# Side-chain swaps in an antibody Fv against a YdeI/OmpD-associated protein

The target is the Actinomycetes protein annotated as Bacteriocin-protection, YdeI or OmpD-Associated.

Target sequence: MNEITARNAAEWEAWLAAHHDTTKEVWIRTAKKHSGIESIRPDEATEVALCFGWIDSHRRRVDETWFLQRYSPRRKGSHWSAANLTLAAQLIAAGRMRPAGLAEFTRAR

Starting Fv, with VH and VL each numbered sequentially: VH: QVQLVQSGAEVKKPGSSVKVSCKASGYTDSIELISWVRQAPGQGLEWMGRIDVSYGATNYAQKFQGRVTITADKSTSTAYMELSSLRSEDTAVYYCARGNPSIESYLALGYWGQGTTVTVSS VL: QSVLTQPPSASGTPGQRVTISCSGSSSNIGRNNVNWYQQLPGTAPKLLIYDNNKRPRGVPDRFSGSKSGTSASLAISGLQSEDEADYYCAARDSSLYATVFGGGIKLTVL

Computed backbone of the complex, before any changes:
């Protein structure tokens, strides 16, 4: 199982920049909010993943402090929620969308 | 091929607003991103903001937050930039610009309008 | 007060190679691509280089771009009189959530 940690959005973005086109999945070891441990928030992680055409999926409990959140490339033909289309447009306007994410968004439109 | 045609020059009093239009033709990309850039006399280029025409999502430079409103009408392929509470230092040429569909970068401004001179004076 | 720093001027003679610099930070050039614009006197800017080193159609191959760390460079080989213009670098700044331009550099061809 491919597992990483990311303290913040910048670390997760760097990992995706290096691996998004060669890796088929990754699990982010994420600290639960009440732990006080610096860890990327799930909504931040999903936002950054969208920039690279990746999506979140399964979540797996580890213990009272940690869980694993799965990310993988979007499958061809997957449907987009209205919320994700709105988020993608905001990322594009902000200049945050990467080529891979833009390609996936263009296909959905 | 892609042409951006802007509205004509304007002379405005301090405290008023100006709305500049930018009509696009010959461009059918599914992502239509329009940016606004101004240039005061003898000065450099200053980015003001941009809009995704299809969804109306905007991003403004902090300096103009609260004074600039960028909108678009997809049915007429026209974007608008409105700047309020005008001051003399807002005297500038205002450009609209968009991506070139033949290149892979959406932030690179491949096509520019001719510019609209806005003069703010008493 | 430009976020990206360019020298105010540069010069060269016909046939020379000149290099135009652009200095930024980790929040802009360090993590985002650089675009270059040429502005001839009295005209709108024109895209010259995109994504650090790529040329749009119609831009001669004597124009080239590069990026290293937090700095970018535009090189013009075989300098010609029509290259006399203002040149701007641009990049997204991830901390300002905005596109930023350099202050511009006036290139004079002697």
């Amino acid at each position: 199982m491919n597992e990483i940690t990311a303290r913040n959005a910048a670390e997760w973005e760097a990992w995706l920049a290096a691996h998004h086109d060669t890796t088929k999945e990754v699990w982010i070891r994420t600290a639960k909010k009440h732990s006080g441990i610096e860890s990327i928030r799930p909504d931040e992680a999903t936002e950054v993943a969208l920039c690279f055409g990746w999506i979140d999926s399964h979540r797996r409990r580890v213990d009272e402090t940690w869980f694993l959140q799965r990310y993988s490339p979007r499958r061809k033909g997957s449907h987009w929620s209205a919320a994700n289309l709105t988020l993608a447009a905001q990322l594009i306007a902000a200049g945050r969308m990467r080529p891979a994410g833009l390609a996936e968004f263009t296909r959905a439109r | 091929q892609v042409q951006l045609v802007q509205s004509g020059a304007e002379v405005k009093k301090p405290g008023s607003s100006v709305k500049v239009s930018c009509k696009a033709s010959g461009y059918t990309d599914s992502i239509e991103l329009i940016s606004w850039v101004r240039q005061a006399p003898g000065q450099g280029l200053e980015w003001m903001g941009r809009i995704d025409v299809s969804y109306g999502a905007t991003n403004y430079a902090q300096k103009f937050q609260g004074r600039v409103t960028i909108t678009a009408d997809k049915s007429t392929s026209t974007a608008y930039m409105e700047l309020s509470s005008l001051r003399s230092e807002d005297t500038a040429v205002y450009y609209c610009a968009r991506g070139n569909p033949s290149i892979e970068s959406y932030l690179a401004l491949g096509y520019w309008g001719q510019g609209t001179t806005v003069t703010v004076s008493s | 007060q430009s976020v990206l720093t360019q020298p105010p001027s540069a010069s060269g003679t016909p046939g020379q190679r000149v290099t135009i610099s652009c200095s930024g930070s980790s929040s802009n050039i360090g993590r985002n691509n650089v675009n270059w614009y040429q502005q001839l006197p009295g005209t709108a800017p024109k895209l010259l280089i995109y994504d650090n080193n790529k040329r749009p159609r119609g831009v001669p191959d004597r124009f080239s771009g590069s990026k290293s760390g937090t700095s970018a460079s535009l090189a013009i080989s075989g300098l010609q009189s029509e290259d006399e213009a203002d040149y701007y670098c641009a990049a997204r700044d991830s901390s300002l959530y905005a596109t930023v331009f350099g202050g511009g550099i006036k290139l004079t061809v002697l």

All structures and binding outcomes here are predicted by a model, and none is measured in an experiment.

## Around target residues 92 to 97

The first mutant swaps Y to I at position 106 of VH, in CDR-H3. Per the model, this probably lowers affinity sharply relative to the starting design, which remains the reference. VH Y106 lies against target I92, G95, M97 and L102, and hydrogen bonds to the backbone of G95 and M97. Isoleucine is hydrophobic but has neither tyrosine's reach nor its hydroxyl. The model cannot place the mutant reliably, so blaming these losses is an inference.

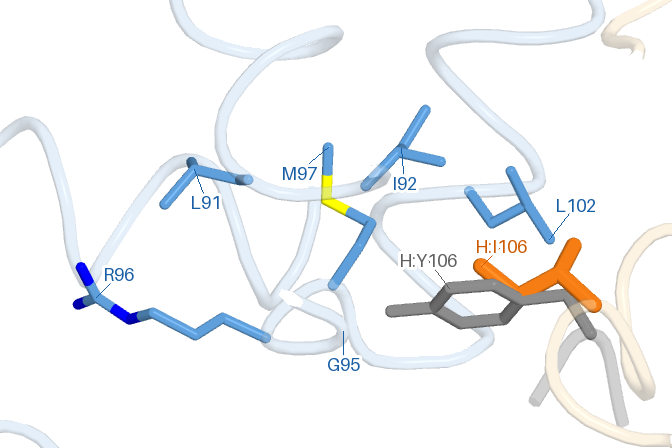
Y to I at VH position 106, with the old side chain gray, the new one orange and target residues, including I92, G95, M97 and L102, blue. Dashes in these pictures mark polar contacts in a single prediction; the text follows the consensus of the predictions, so the two can differ.

The next mutant pairs R to Y at position 50 of VH with R to D at position 92 of VL, and the predicted consequence is much weaker binding. In the reference, VH R50 touches target A93 and hydrogen bonds to the backbone of A93 and A94. VL R92 also bonds to the target A94 backbone and lies along A94, G95 and R96. Aspartate might seem a better neighbor for the positive target R96, but it cannot donate hydrogen bonds to backbone carbonyls as arginine does. No dependable complex emerges, and the effects of the two swaps cannot be separated.

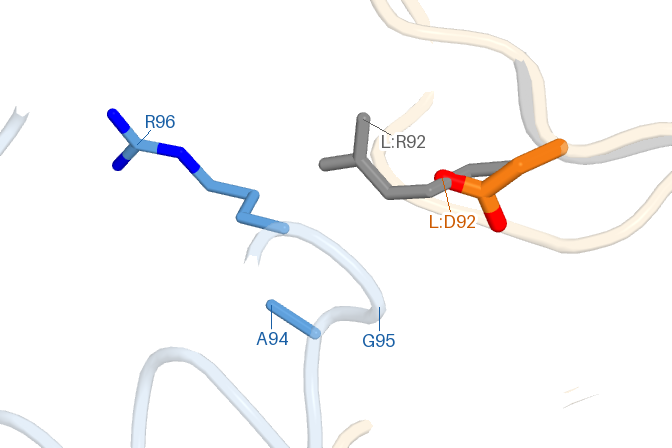
R to D at VL position 92, laid onto the reference pose beside target A94, G95 and R96.

Against the target, the mutant with Y to M at position 106 of VH is predicted to perform far worse than the reference. Methionine is long and flexible enough that it might reach target I92 and L102, but its side chain cannot replace tyrosine's hydrogen bonding. Its binding geometry is uncertain, and the result suggests that hydrophobic length alone is insufficient.

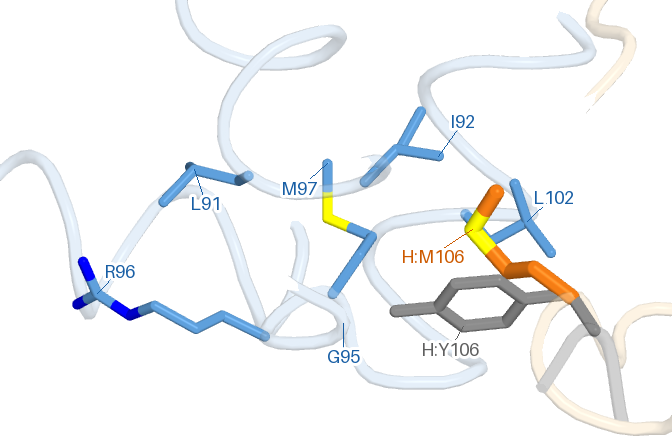
Y to M at VH position 106, with target I92, G95, M97 and L102.

For N to D at position 59 of VH, in CDR-H2, the modelled interface is likely far worse than that of the reference. VH N59 rests on target A93 and A94, whereas the mutant finds no convincing placement. Aspartate has nearly the same shape as asparagine, so the probable cost is a negative charge partly shielded from water by alanines that cannot compensate for it.

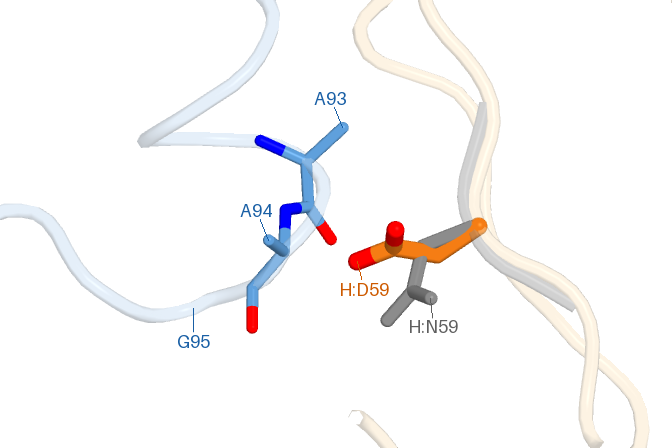
N to D at VH position 59, laid onto the reference pose near target A93, A94 and G95.

## CDR-H3 and neighboring loops

With G to N at position 99 and E to W at position 104, both in VH, the binder is predicted to hold the target far more firmly. VH E104 has no lasting contact with the target, while W104 lies on the helical target residues L102 and A103. VH position 99 makes no steady contact before or after, and VL R92 loses its packing against target R96. Covering a nonpolar patch with an indole ring is a plausible source of the gain, although neither swap is tested alone. Both are carried forward in the new reference.

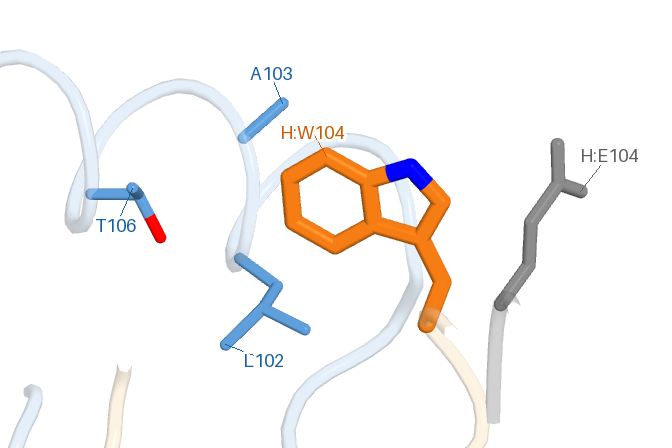
E to W at VH position 104, with target L102, A103 and T106.

Per the model, swapping Y to N at position 106 of VH probably costs this reference a great deal of affinity. The tyrosine still spans target I92, G95, M97 and L102, but the asparagine mutant cannot be positioned with confidence. An amide can form hydrogen bonds, yet this one is probably too short to reach the same backbone groups, and it offers little nonpolar surface.

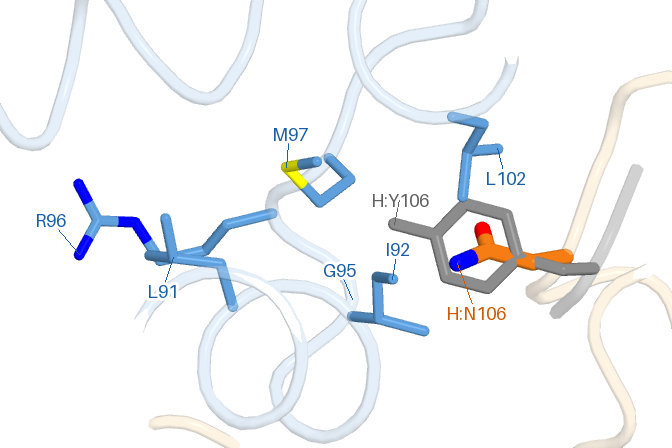
Y to N at VH position 106, with target I92, G95, M97 and L102.

The swap of Y to T at position 55 of VH, in CDR-H2, comes next: predicted binding worsens greatly. In the reference, VH Y55 covers target L85, A89 and F105, a hydrophobic surface formed by helical residues. The mutant's contacts are unresolved, but a small, branched threonine is unlikely to bridge that surface as the ring does.

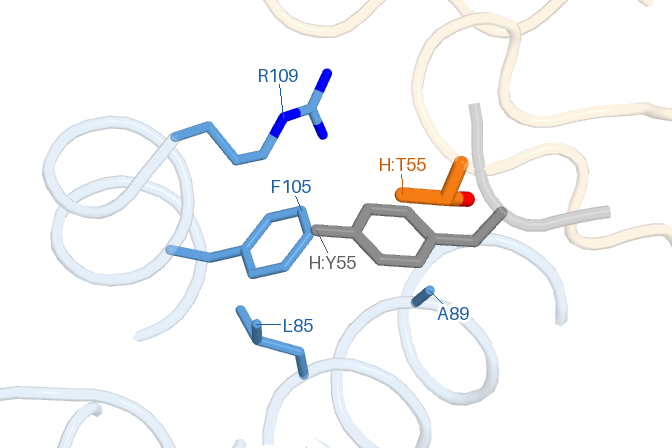
Y to T at VH position 55, with target L85, A89, F105 and R109.

The mutant with Y to F at position 106 of VH is computed to perform far worse against the target than the reference. Phenylalanine keeps the ring and removes only the hydroxyl, yet the model no longer settles on a bound arrangement. This is the clearest sign that tyrosine's hydrogen bonding to the backbone of target G95 and M97 matters. A swap that looks conservative can remove the very group a site depends on.

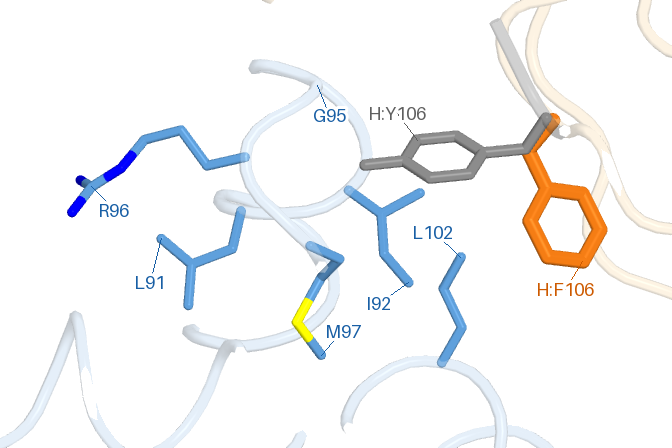
Y to F at VH position 106, with target I92, G95, M97 and L102.

For L to R at position 107 of VH together with R to G at position 92 of VL, the predicted interface is likely far poorer than the reference's. Both original residues touch target G95, and VL R92 also hydrogen bonds to the target A94 backbone. Glycine removes that side chain, while the new VH arginine may bring an unwelcome charge near target R96. With no trustworthy structure for the mutant, either swap or both could be responsible.

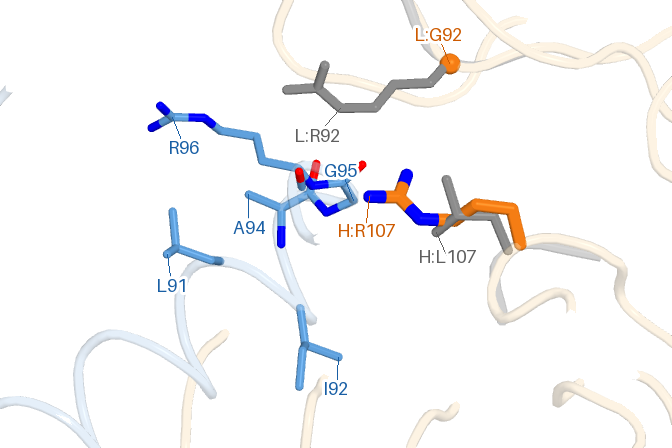
L to R at VH position 107 and R to G at VL position 92, laid onto the reference pose near target A94, G95 and R96.

With W to L at position 104 of VH, the binder is expected to hold the target about as firmly as the reference does. Leucine keeps the contact with target L102 but gives up A103. Elsewhere, VH N59 loses its contact with target A93, and VL R92 no longer sits close to the like charge of target R96. A smaller hydrophobic side chain thus appears adequate here. As it brings no clear gain, the reference keeps VH W104.

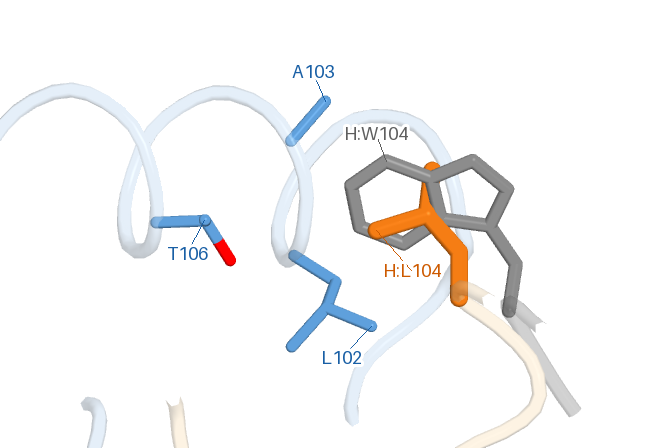
W to L at VH position 104, with target L102, A103 and T106.

According to the model, N to G at position 100 of VH probably boosts affinity. Neither residue makes a steady contact with the target, although VH I31 gains a contact with target T106 and VH N59 loses its contact with target A93. Glycine may let CDR-H3 adopt a more comfortable backbone shape, but the contacts do not explain the result. This mutant becomes the reference.

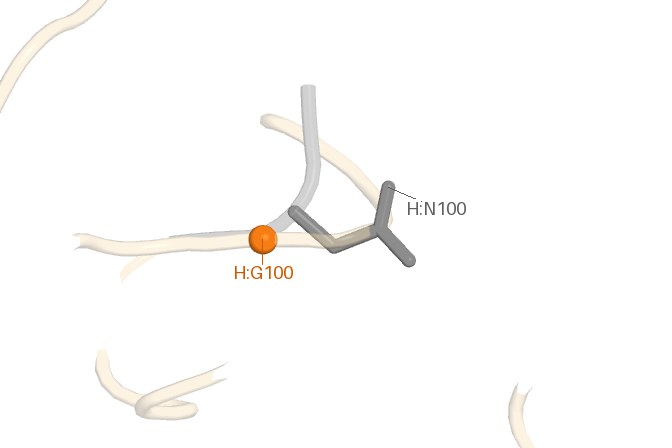
N to G at VH position 100, with no target residue near enough to be drawn.

## CDR-H1 and CDR-H2

In CDR-H1, the swap is T to I at position 28 of VH: predicted binding stays about the same. Neither side chain engages the target steadily, so the added hydrophobic surface presumably has nothing to cover. VL R92 picks up packing against target A94 without evident benefit, and the reference retains VH T28.

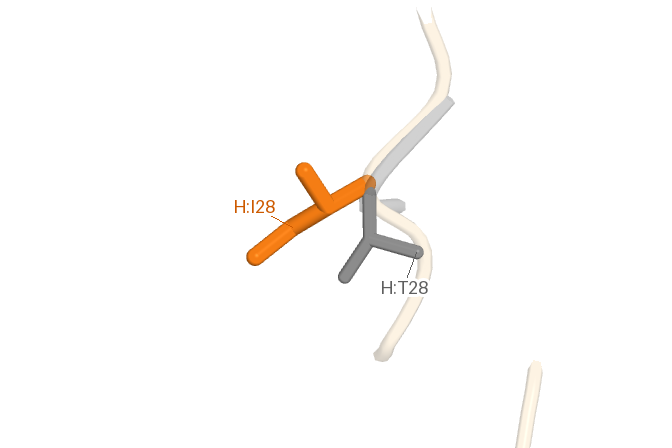
T to I at VH position 28, with no target residue near enough to be drawn.

Against the target, the mutant combining Y to I at position 55 and L to Y at position 107, both in VH, is predicted to fare far worse than the reference. VH Y55 now meets target L85, A89, F105 and R109, while VH L107 sits against target G95. The model offers no reliable view of their replacements. Isoleucine, like threonine earlier, may lack the breadth of the ring, and tyrosine may crowd the target loop, but the pairing leaves each contribution unknown.

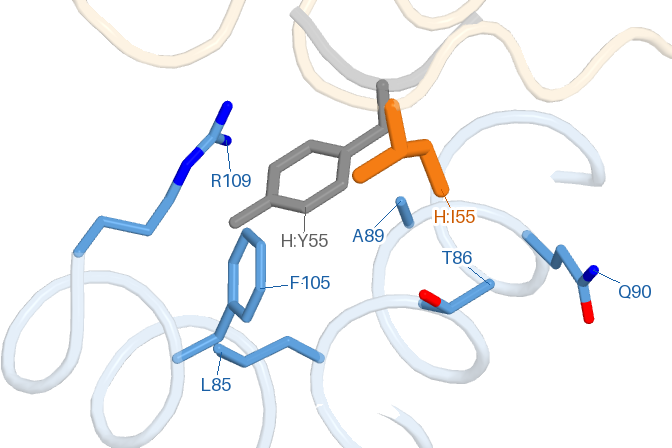
Y to I at VH position 55, laid onto the reference pose near target L85, A89, F105 and R109.

For D to L at position 52 of VH, the computed interface is likely better than that of the reference. VH D52 only grazes target A89, I92, A93 and R109, whereas leucine settles against A89 and I92. VH R50 also regains a hydrogen bond to the target A94 backbone. The likely lesson is that this largely nonpolar helix face suits a hydrocarbon side chain better than a carboxylate, even with target R109 nearby. The swap joins the reference.

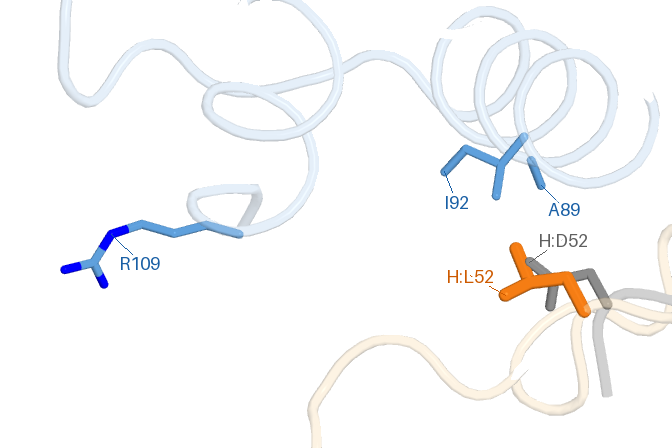
D to L at VH position 52, with target A89, I92 and R109.

With S to I at position 30 of VH, the binder is predicted to hold the target about as firmly as before. Serine only brushes target T106, while isoleucine packs against both T106 and R109. These polar residues lie at the end of the target chain, where extra packing may be worth little. The swap is not carried forward.

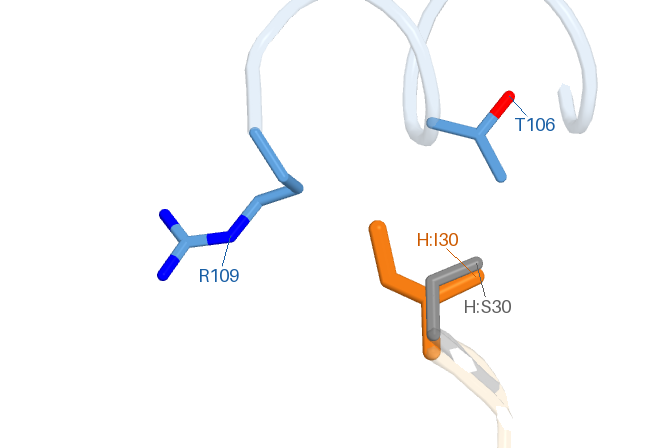
S to I at VH position 30, with target T106 and R109.

## The interface as a whole

The best design of the series carries four VH swaps: D to L at position 52, G to N at position 99, N to G at position 100 and E to W at position 104. It is predicted to bind far better than the starting design, and its interface is modelled with confidence.

Final Fv: VH: QVQLVQSGAEVKKPGSSVKVSCKASGYTDSIELISWVRQAPGQGLEWMGRILVSYGATNYAQKFQGRVTITADKSTSTAYMELSSLRSEDTAVYYCARNGPSIWSYLALGYWGQGTTVTVSS VL: QSVLTQPPSASGTPGQRVTISCSGSSSNIGRNNVNWYQQLPGTAPKLLIYDNNKRPRGVPDRFSGSKSGTSASLAISGLQSEDEADYYCAARDSSLYATVFGGGIKLTVL

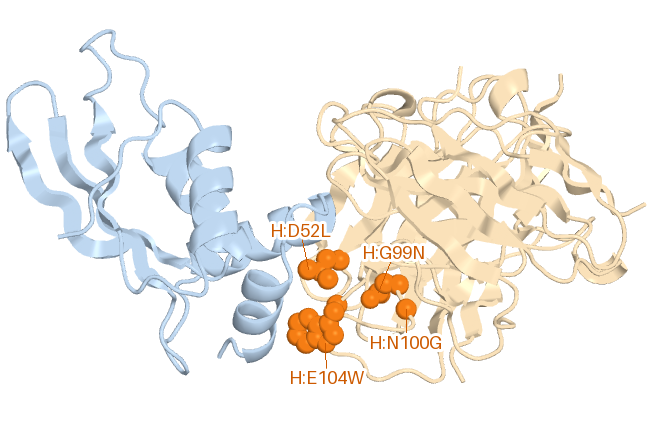
The whole final complex, with the target pale blue, the binder pale orange and the side chains that differ from the start as orange spheres.

The predictions favor a binder that hydrogen bonds to the target backbone between A93 and M97 while covering the nonpolar helical surfaces on either side. The clearest preference is tyrosine at VH 106, where isoleucine, methionine, asparagine and even phenylalanine fall far short. VH R50 and VL R92 supply further backbone hydrogen bonds, and VH L107 covers target G95. Keeping these three is favored, although they are changed only in paired swaps.

On the helices, the predictions favor tyrosine at VH 55 against target A89 and F105, leucine at VH 52 against target A89 and I92, and tryptophan or leucine at VH 104 against target L102. VH I31, L33 and A57 add nonpolar contacts but are not varied. Glycine is preferred to asparagine at VH 100, apparently for indirect reasons, while isoleucine at VH 28 or 30 brings no clear gain. The changes the predictions advise against are losing the hydroxyl at VH 106, trading the ring at VH 55 for a small branched side chain, and placing aspartate at VH 52 or 59, against the target's alanine-rich helix face.